User: The target is the abasic site processing protein. Where does this nanobody sit on it?

Target sequence: MPGRLFLTAPIPALAAELGVPAAGLADEPPRANIAPGQQIVTLTEAGLVPMRWGIVPVGRVNARGRPVMEMLVNARSETVFDKSAFAGTGRAVVPVNGWYEWTGEKRRKTAWRIAPVGGGFLYFAAITDLWQAPGGMQVAQVATLTCPPNGDVGPVHHRMGVLLARKDIQTWLTSGEEAVRPLMRPWPDGRLQVTQAGDVDWSAP

Starting nanobody: QVQLVESGGALVQPGGSLRLSCAASGFTISGMIVRWYRQAPGKEREWVAGMSPDGSYTSYEDSVKGRFTISRDDARNTVYLQMNSLKPEDTAVYYCNVSGKEPYWGQGTQVTVSS

The predicted pose of the binder on its target:
Amino acid sequence: MPGRLFLTAPIPALAAELGVPAAGLADEPPRANIAPGQQIVTLTEAGLVPMRWGIVPVGRVNARGRPVMEMLVNARSETVFDKSAFAGTGRAVVPVNGWYEWTGEKRRKTAWRIAPVGGGFLYFAAITDLWQAPGGMQVAQVATLTCPPNGDVGPVHHRMGVLLARKDIQTWLTSGEEAVRPLMRPWPDGRLQVTQAGDVDWSAP
Amino acid sequence: QVQLVESGGALVQPGGSLRLSCAASGFTISGMIVRWYRQAPGKEREWVAGMSPDGSYTSYEDSVKGRFTISRDDARNTVYLQMNSLKPEDTAVYYCNVSGKEPYWGQGTQVTVSS
Repeated sequence: MPGRLFLTAPIPALAAELGVPAAGLADEPPRANIAPGQQIVTLTEAGLVPMRWGIVPVGRVNARGRPVMEMLVNARSETVFDKSAFAGTGRAVVPVNGWYEWTGEKRRKTAWRIAPVGGGFLYFAAITDLWQAPGGMQVAQVATLTCPPNGDVGPVHHRMGVLLARKDIQTWLTSGEEAVRPLMRPWPDGRLQVTQAGDVDWSAP
Repeated sequence: QVQLVESGGALVQPGGSLRLSCAASGFTISGMIVRWYRQAPGKEREWVAGMSPDGSYTSYEDSVKGRFTISRDDARNTVYLQMNSLKPEDTAVYYCNVSGKEPYWGQGTQVTVSS
């Protein structure tokens, strides 16, 4: 499942492809190593906005009666509309150039870069929520959705992100749950290139 | 020179079997992803089977599941596709793909299933 992303293209190029303004994100630097808990570029009905990658589920408490603060970076598409933890979430899209997965033993892990054949963007289906922190501060949160892998991804991981075709983005953002359920399926085989990622500095931001 | 060469394609009758081989030279397939694709005339190339770098995971396109088996022999630097219970719709050029830092492709081998 996606746990590390990259978006290295200029945001104005992404915005042009999506037909939306770049807004306050136009000067975002290329990001080769996007990690959980970081602010990420997110598409909503209101346009491109930054959101924290990771949702704190609503209404969960620990044994002391305090809210659970643990983030969920992904939600399983098979159950997302059925779980009370995600009740009241909105829908969003997380645009990327691709993501990374790892194989192998702890001492000899191989990183794999997953990107579209021919370059360009991928569009993760996502859910959003607005979390009320102590003191009244609001945090916009996003989690990507996952599904079983296709033939491109299966060799390196048992889950993949739900990817949307550009033409389906408006339906994903605006339509009811029944209309969007068919979109939560593995991306067609042969559209993703999976190659070893030996050139990424994992210690860099 | 980096090269993948498929072999074993033939004309067979429906219900027959074939074993395709894909020999790599100029690089080592160990630690790389291996896949088979096929392309029928006038159609787009489609994925058929894939295997993880360590060989522990395999997956198949639905129409070949249970009939085809992908395997690898890293010591011989070769990928295989065992094809059983062949059907006319399996007729295509079959391509080997191996992915490391970059993807490598073979030139293809023709499989024809006809009575």

Expert: The site combines target strands (Thr103, Trp112, Gln193 to Gln196) with target loops (Gly151, Asp152, Gly154 to Val156, Asp189, Gly190). Numbering runs sequentially along each chain, with no antibody scheme. All structures and outcomes here are computed predictions, not experimental findings.

User: What happens if the binder changes isoleucine 33 to valine and arginine 35 to lysine?

Expert: The mutant is far inferior by the score. In the starting CDR1, Ile33 rests against target Trp112, Pro155, Val156 and Val194, while Arg35 hydrogen-bonds to the backbone of target Asp152. Both replacements are shorter, but the mutant cannot be placed reliably, and neither can be blamed alone.

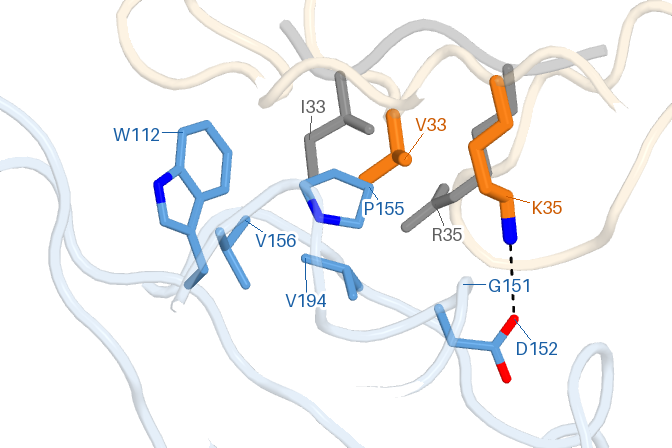
Isoleucine 33 to valine and arginine 35 to lysine, with old side chains gray, new ones orange, and target residues including Trp112, Asp152 and Pro155 blue. Here and below, any dashes link polar atoms that lie close in one sampled model; the discussion ignores those that don't recur across predictions.

User: And glycine 31 to serine?

Expert: It is predicted to bind more weakly than the starting design. This CDR1 position keeps its backbone hydrogen bond to target Gln196, so the contacts leave the loss unexplained.

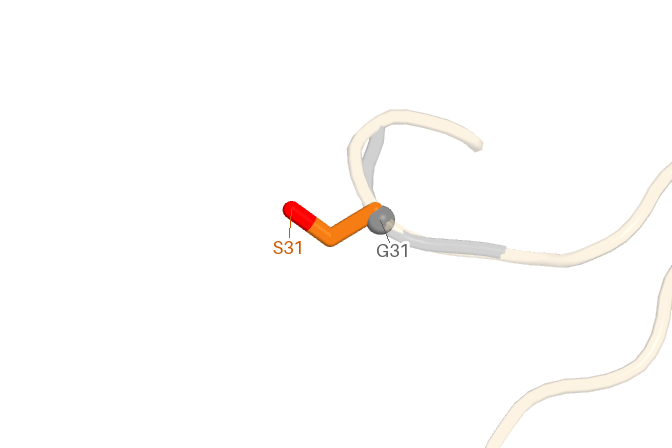
Glycine 31 to serine, with no target residue near enough to draw.

User: What about arginine 35 to lysine alone?

Expert: The prediction is essentially unchanged, and the starting design stays. A hydrogen bond to the backbone of target Asp152 gives way to a salt bridge with its carboxylate, apparently an even trade.

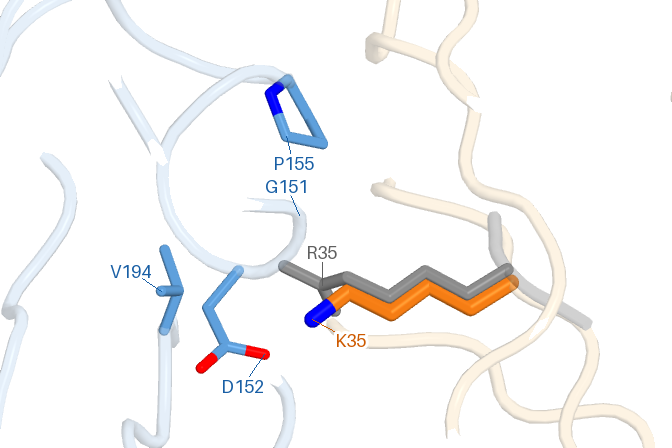
Arginine 35 to lysine beside target Gly151, Asp152, Pro155 and Val194.

User: How does serine 99 to threonine fare?

Expert: It brings a predicted gain and becomes the best design so far. In CDR3, serine only grazes target Trp112 and Val194, whereas threonine settles against target Thr195. Its extra methyl group probably improves the fit along that strand.

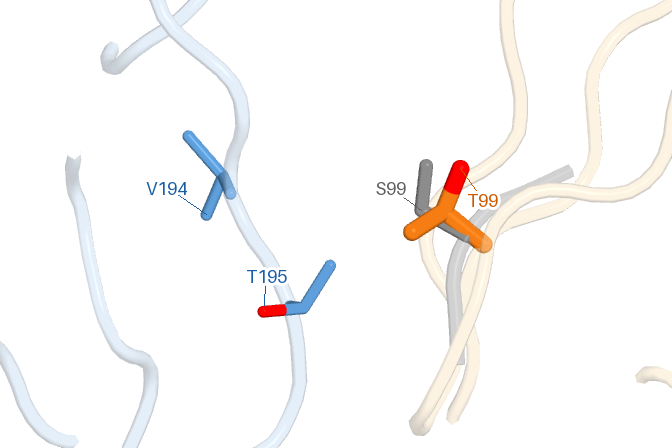
Serine 99 to threonine beside target Val194 and Thr195.

User: And proline 103 to glutamine?

Expert: The calculation disfavors it relative to the best design so far. This CDR3 residue exchanges faint contact with target Thr195 for faint contact with target Gln193. That explains little, though proline's rigid ring may help shape the loop.

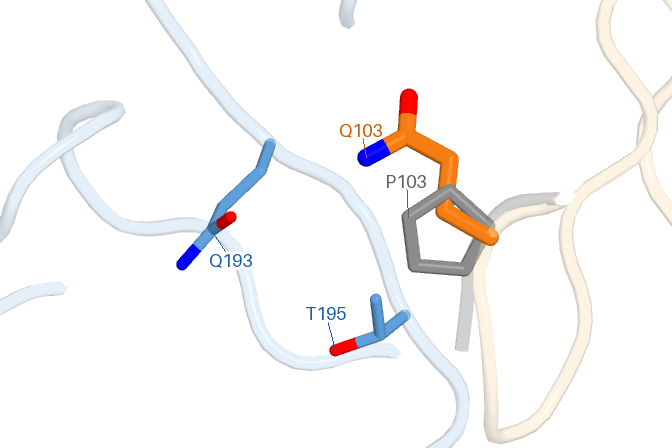
Proline 103 to glutamine beside target Gln193 and Thr195.

User: What about arginine 35 to tyrosine with methionine 51 to tryptophan?

Expert: This mutant is superior by the score, and both mutations are carried forward. Tyr35 lies against target Asp152 and hydrogen-bonds to its backbone, as arginine does, but lacks arginine's bond to target Gly151. In CDR2, either residue 51 merely brushes target Pro155. Binder Thr99 trades packing against target Thr195 for a hydrogen bond to the backbone of target Val194, and binder Gly31 loses its bond to target Gln196. This comparison alone cannot apportion the credit.

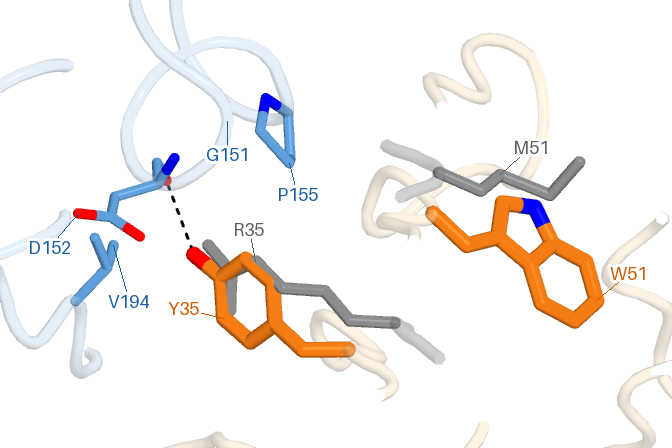
Arginine 35 to tyrosine and methionine 51 to tryptophan, with target Gly151, Asp152, Pro155 and Val194.

User: What does tyrosine 35 to lysine do?

Expert: It causes a large predicted loss. Lysine lies against target Pro155, giving up tyrosine's hydrogen bond and packing with target Asp152. Binder Ser52 loses its packing against target Pro155, and binder Thr99 its bond to target Val194. Binder Trp47 gains a backbone partner in target Gly151 and binder Pro53 meets target Thr103, apparently too little to compensate.

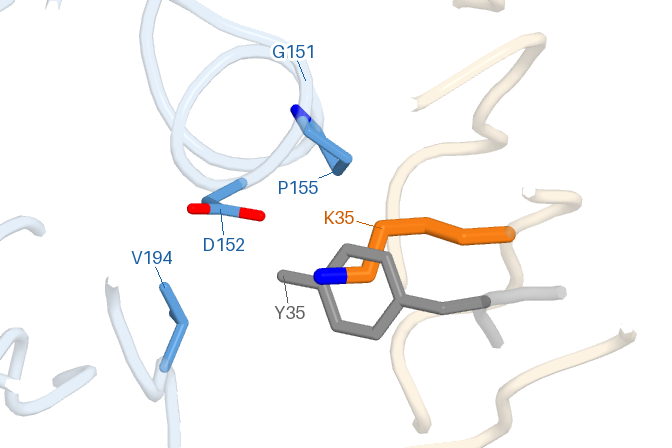
Tyrosine 35 to lysine beside target Gly151, Asp152, Pro155 and Val194.

User: And glycine 31 to arginine with threonine 99 to isoleucine?

Expert: The predicted effect is strongly negative. Arginine adds bulk where glycine skims target Trp112 and Gln196, and isoleucine lacks the hydroxyl that bonds to target Val194. Either could matter, and there is no dependable model of the complex to separate them.

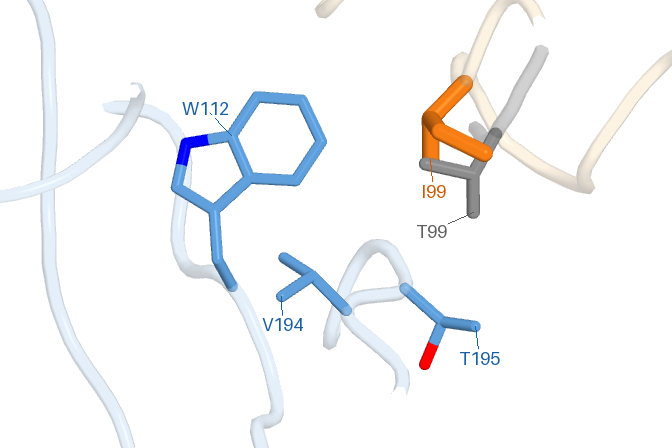
Threonine 99 to isoleucine beside target Trp112, Val194 and Thr195.

User: How about glycine 100 to leucine?

Expert: The calculation heavily disfavors it. Gly100 in CDR3 hydrogen-bonds to target Gln196, backbone to backbone. The mutant has no reliable placement, perhaps because such a close approach leaves no room for leucine.

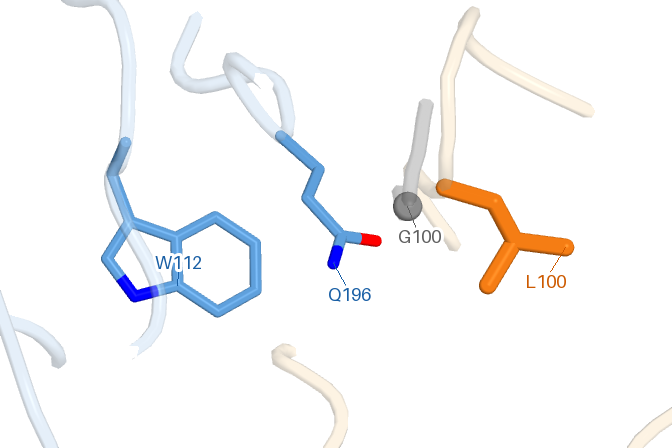
Glycine 100 to leucine beside target Trp112 and Gln196.

User: And isoleucine 33 to tryptophan?

Expert: This mutant is predicted to bind far more weakly, and its position on the target is uncertain. Isoleucine fits among target Trp112, Pro155, Val156 and Val194. Tryptophan is also hydrophobic, but probably too large for that space.

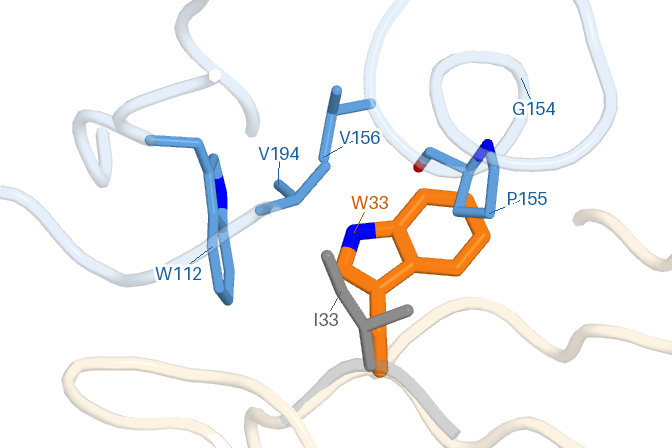
Isoleucine 33 to tryptophan, overlaid on the earlier design's pose, with target Trp112, Pro155, Val156 and Val194.

User: What happens with tyrosine 35 to arginine?

Expert: The predicted loss is large. Arginine lies against target Asp152 and bonds to the backbone there and at target Gly151, while binder Thr99 shifts from target Val194 back to Thr195. This reversal isolates tyrosine as beneficial in the earlier pair. Since arginine also makes hydrogen bonds, tyrosine's advantage may lie in its rigid ring fitting the target loop.

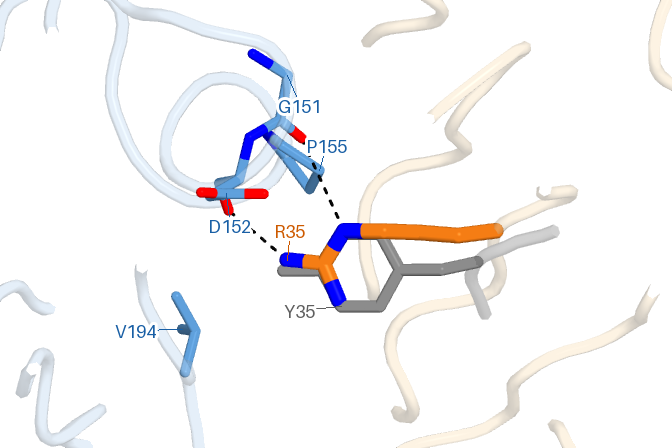
Tyrosine 35 to arginine beside target Gly151, Asp152, Pro155 and Val194.

User: And lysine 101 to arginine?

Expert: The predicted effect is neutral, so lysine stays in CDR3. Both residues lightly touch target Thr195 and Gln196. Arginine also reaches target Gly198 and Asp199, seemingly too loosely to matter.

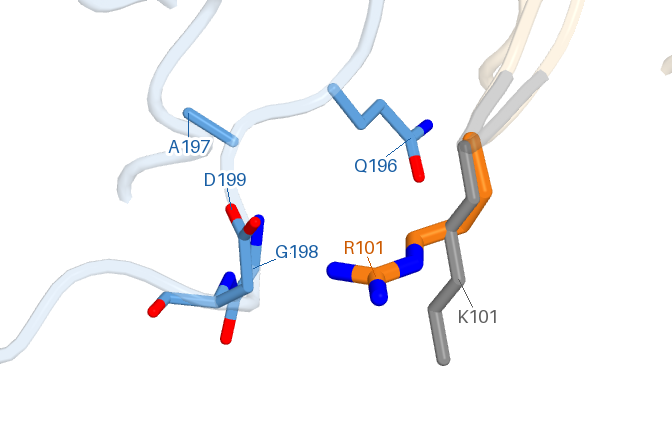
Lysine 101 to arginine beside target Gln196 through Asp199.

User: What about proline 53 to threonine?

Expert: It is inferior by the score. Either CDR2 residue sits against target Trp112, but in the mutant, binder Ile33 loses its packing with target Val156 and Val194. That loosening may outweigh a new contact between binder Lys101 and target Gln196.

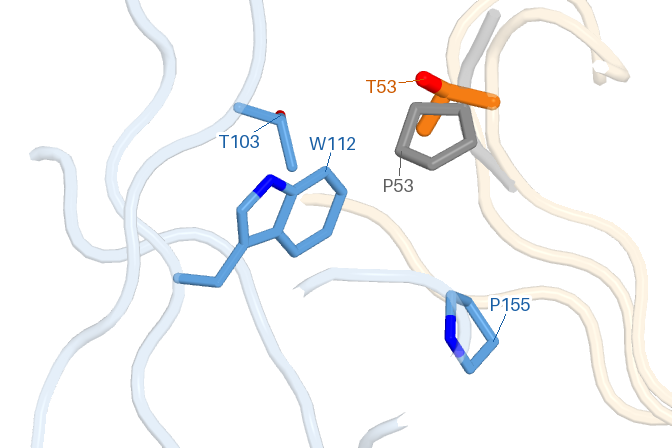
Proline 53 to threonine beside target Thr103, Trp112 and Pro155.

User: How does tryptophan 51 to methionine fare?

Expert: The mutant is predicted to bind more tightly and becomes the best design so far. Neither residue does more than graze target Pro155, while binder Thr99 swaps its bond to target Val194 for packing against target Thr195. The contacts give no clear cause, but tryptophan appears to be a liability that tyrosine's benefit masks in the earlier pair.

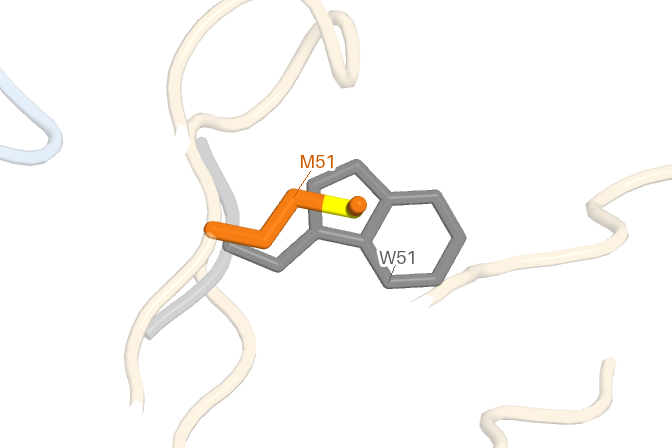
Tryptophan 51 to methionine, with no target residue near enough to draw.

User: And serine 52 to asparagine?

Expert: The calculation finds little difference, and serine stays. Both small polar residues let CDR2 rest against target Pro155. Binder Ile33 loses its packing with target Val194, and binder Thr99 leaves target Thr195 to bond with target Val194, changes that may balance out.

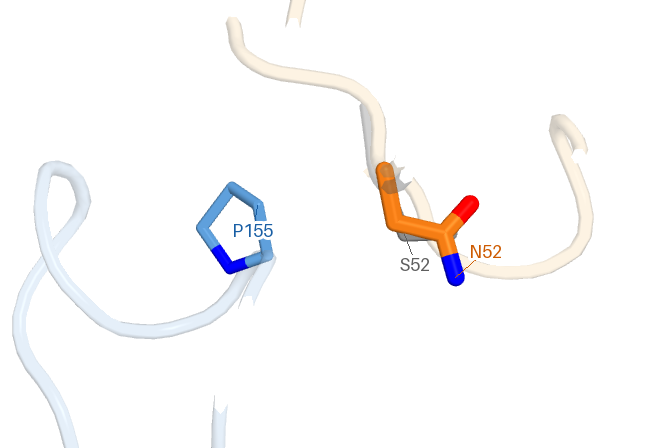
Serine 52 to asparagine beside target Pro155.

User: What about serine 52 to methionine with proline 103 to valine?

Expert: Together they are strongly disfavored by the calculation, with no trustworthy bound arrangement. Methionine might crowd target Pro155, where serine fits. Binder Pro103 only skims target Gln193 and Thr195, but replacing it could alter CDR3's shape. Their contributions cannot be separated.

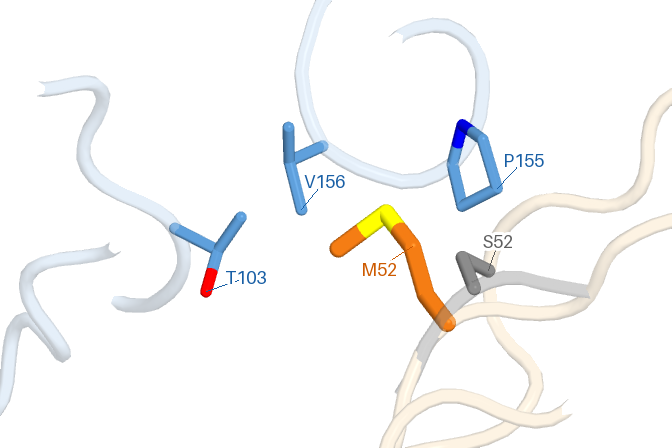
Serine 52 to methionine beside target Thr103, Pro155 and Val156.

User: And glycine 31 to serine with isoleucine 33 to valine?

Expert: The mutant is about level by the score and is not kept. Binder residue 31 still brushes target Trp112 and Gln196. Valine holds target Trp112 and Pro155 but falls short of Val156 and Val194. Binder Thr99 switches from target Thr195 to a bond with Val194, and binder Pro103 settles against target Gln193, possibly compensating. Both mutations appear in earlier predicted losses, so their effects seem to depend on the surrounding sequence.

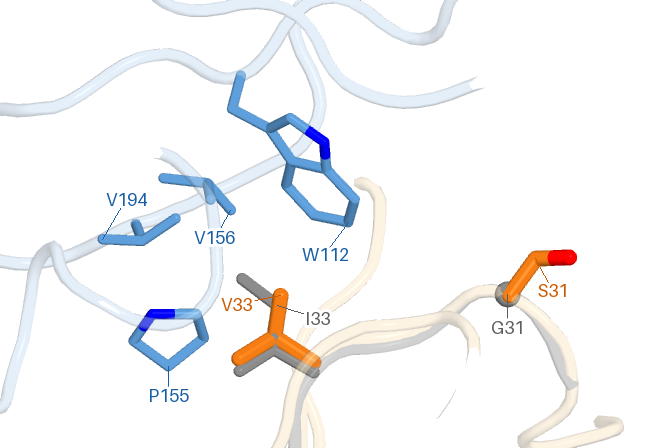
Glycine 31 to serine and isoleucine 33 to valine, with target Trp112, Pro155, Val156 and Val194.

User: What does serine 52 to valine do?

Expert: Its predicted effect is sharply negative. Serine nestles against target Pro155, whereas the mutant cannot be positioned with confidence. Because asparagine is tolerated, valine's branching near the backbone or its lack of polarity is a likelier cause than size alone.

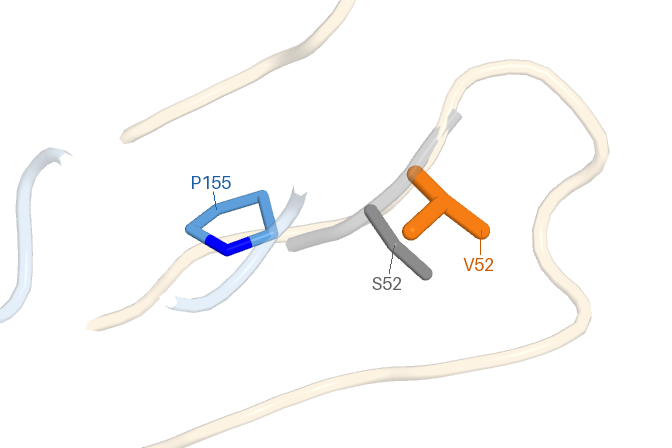
Serine 52 to valine beside target Pro155.

User: Which design is best overall?

Expert: The one combining arginine 35 to tyrosine with serine 99 to threonine. It is far superior to the start by the score, and its interface is confidently predicted.

Final sequence: QVQLVESGGALVQPGGSLRLSCAASGFTISGMIVYWYRQAPGKEREWVAGMSPDGSYTSYEDSVKGRFTISRDDARNTVYLQMNSLKPEDTAVYYCNVTGKEPYWGQGTQVTVSS

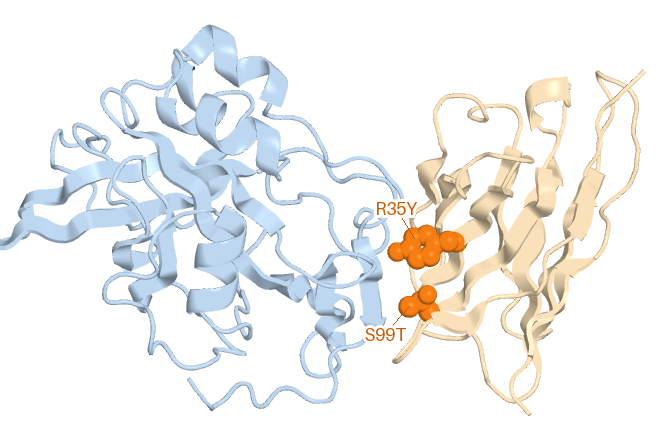
The whole final complex, with the target pale blue, the binder pale orange and side chains that differ from the start as orange spheres.

User: What does this target want from a binder?

Expert: The predictions favor a medium-sized hydrophobic residue at binder position 33, where isoleucine spans target Trp112, Pro155, Val156 and Val194. At binder position 35 they prefer tyrosine, which bonds to the backbone of target Asp152 and lies against both that residue and target Pro155.

Around these, binder Trp47 covers target Gly151 and Asp189, and binder Tyr57 covers target Gly154 and Pro155, though neither aromatic residue is varied. CDR2 does best with a small polar residue at 52 and proline at 53. In CDR3, the predictions favor Thr99 against target Thr195, Gly100 paired with the backbone of target Gln196, and proline at 103, with either lysine or arginine at 101.

In the binder, they disfavor tryptophan at 33 or 51, valine at 52, leucine at 100, and lysine or arginine at 35, despite the target's nearby aspartate.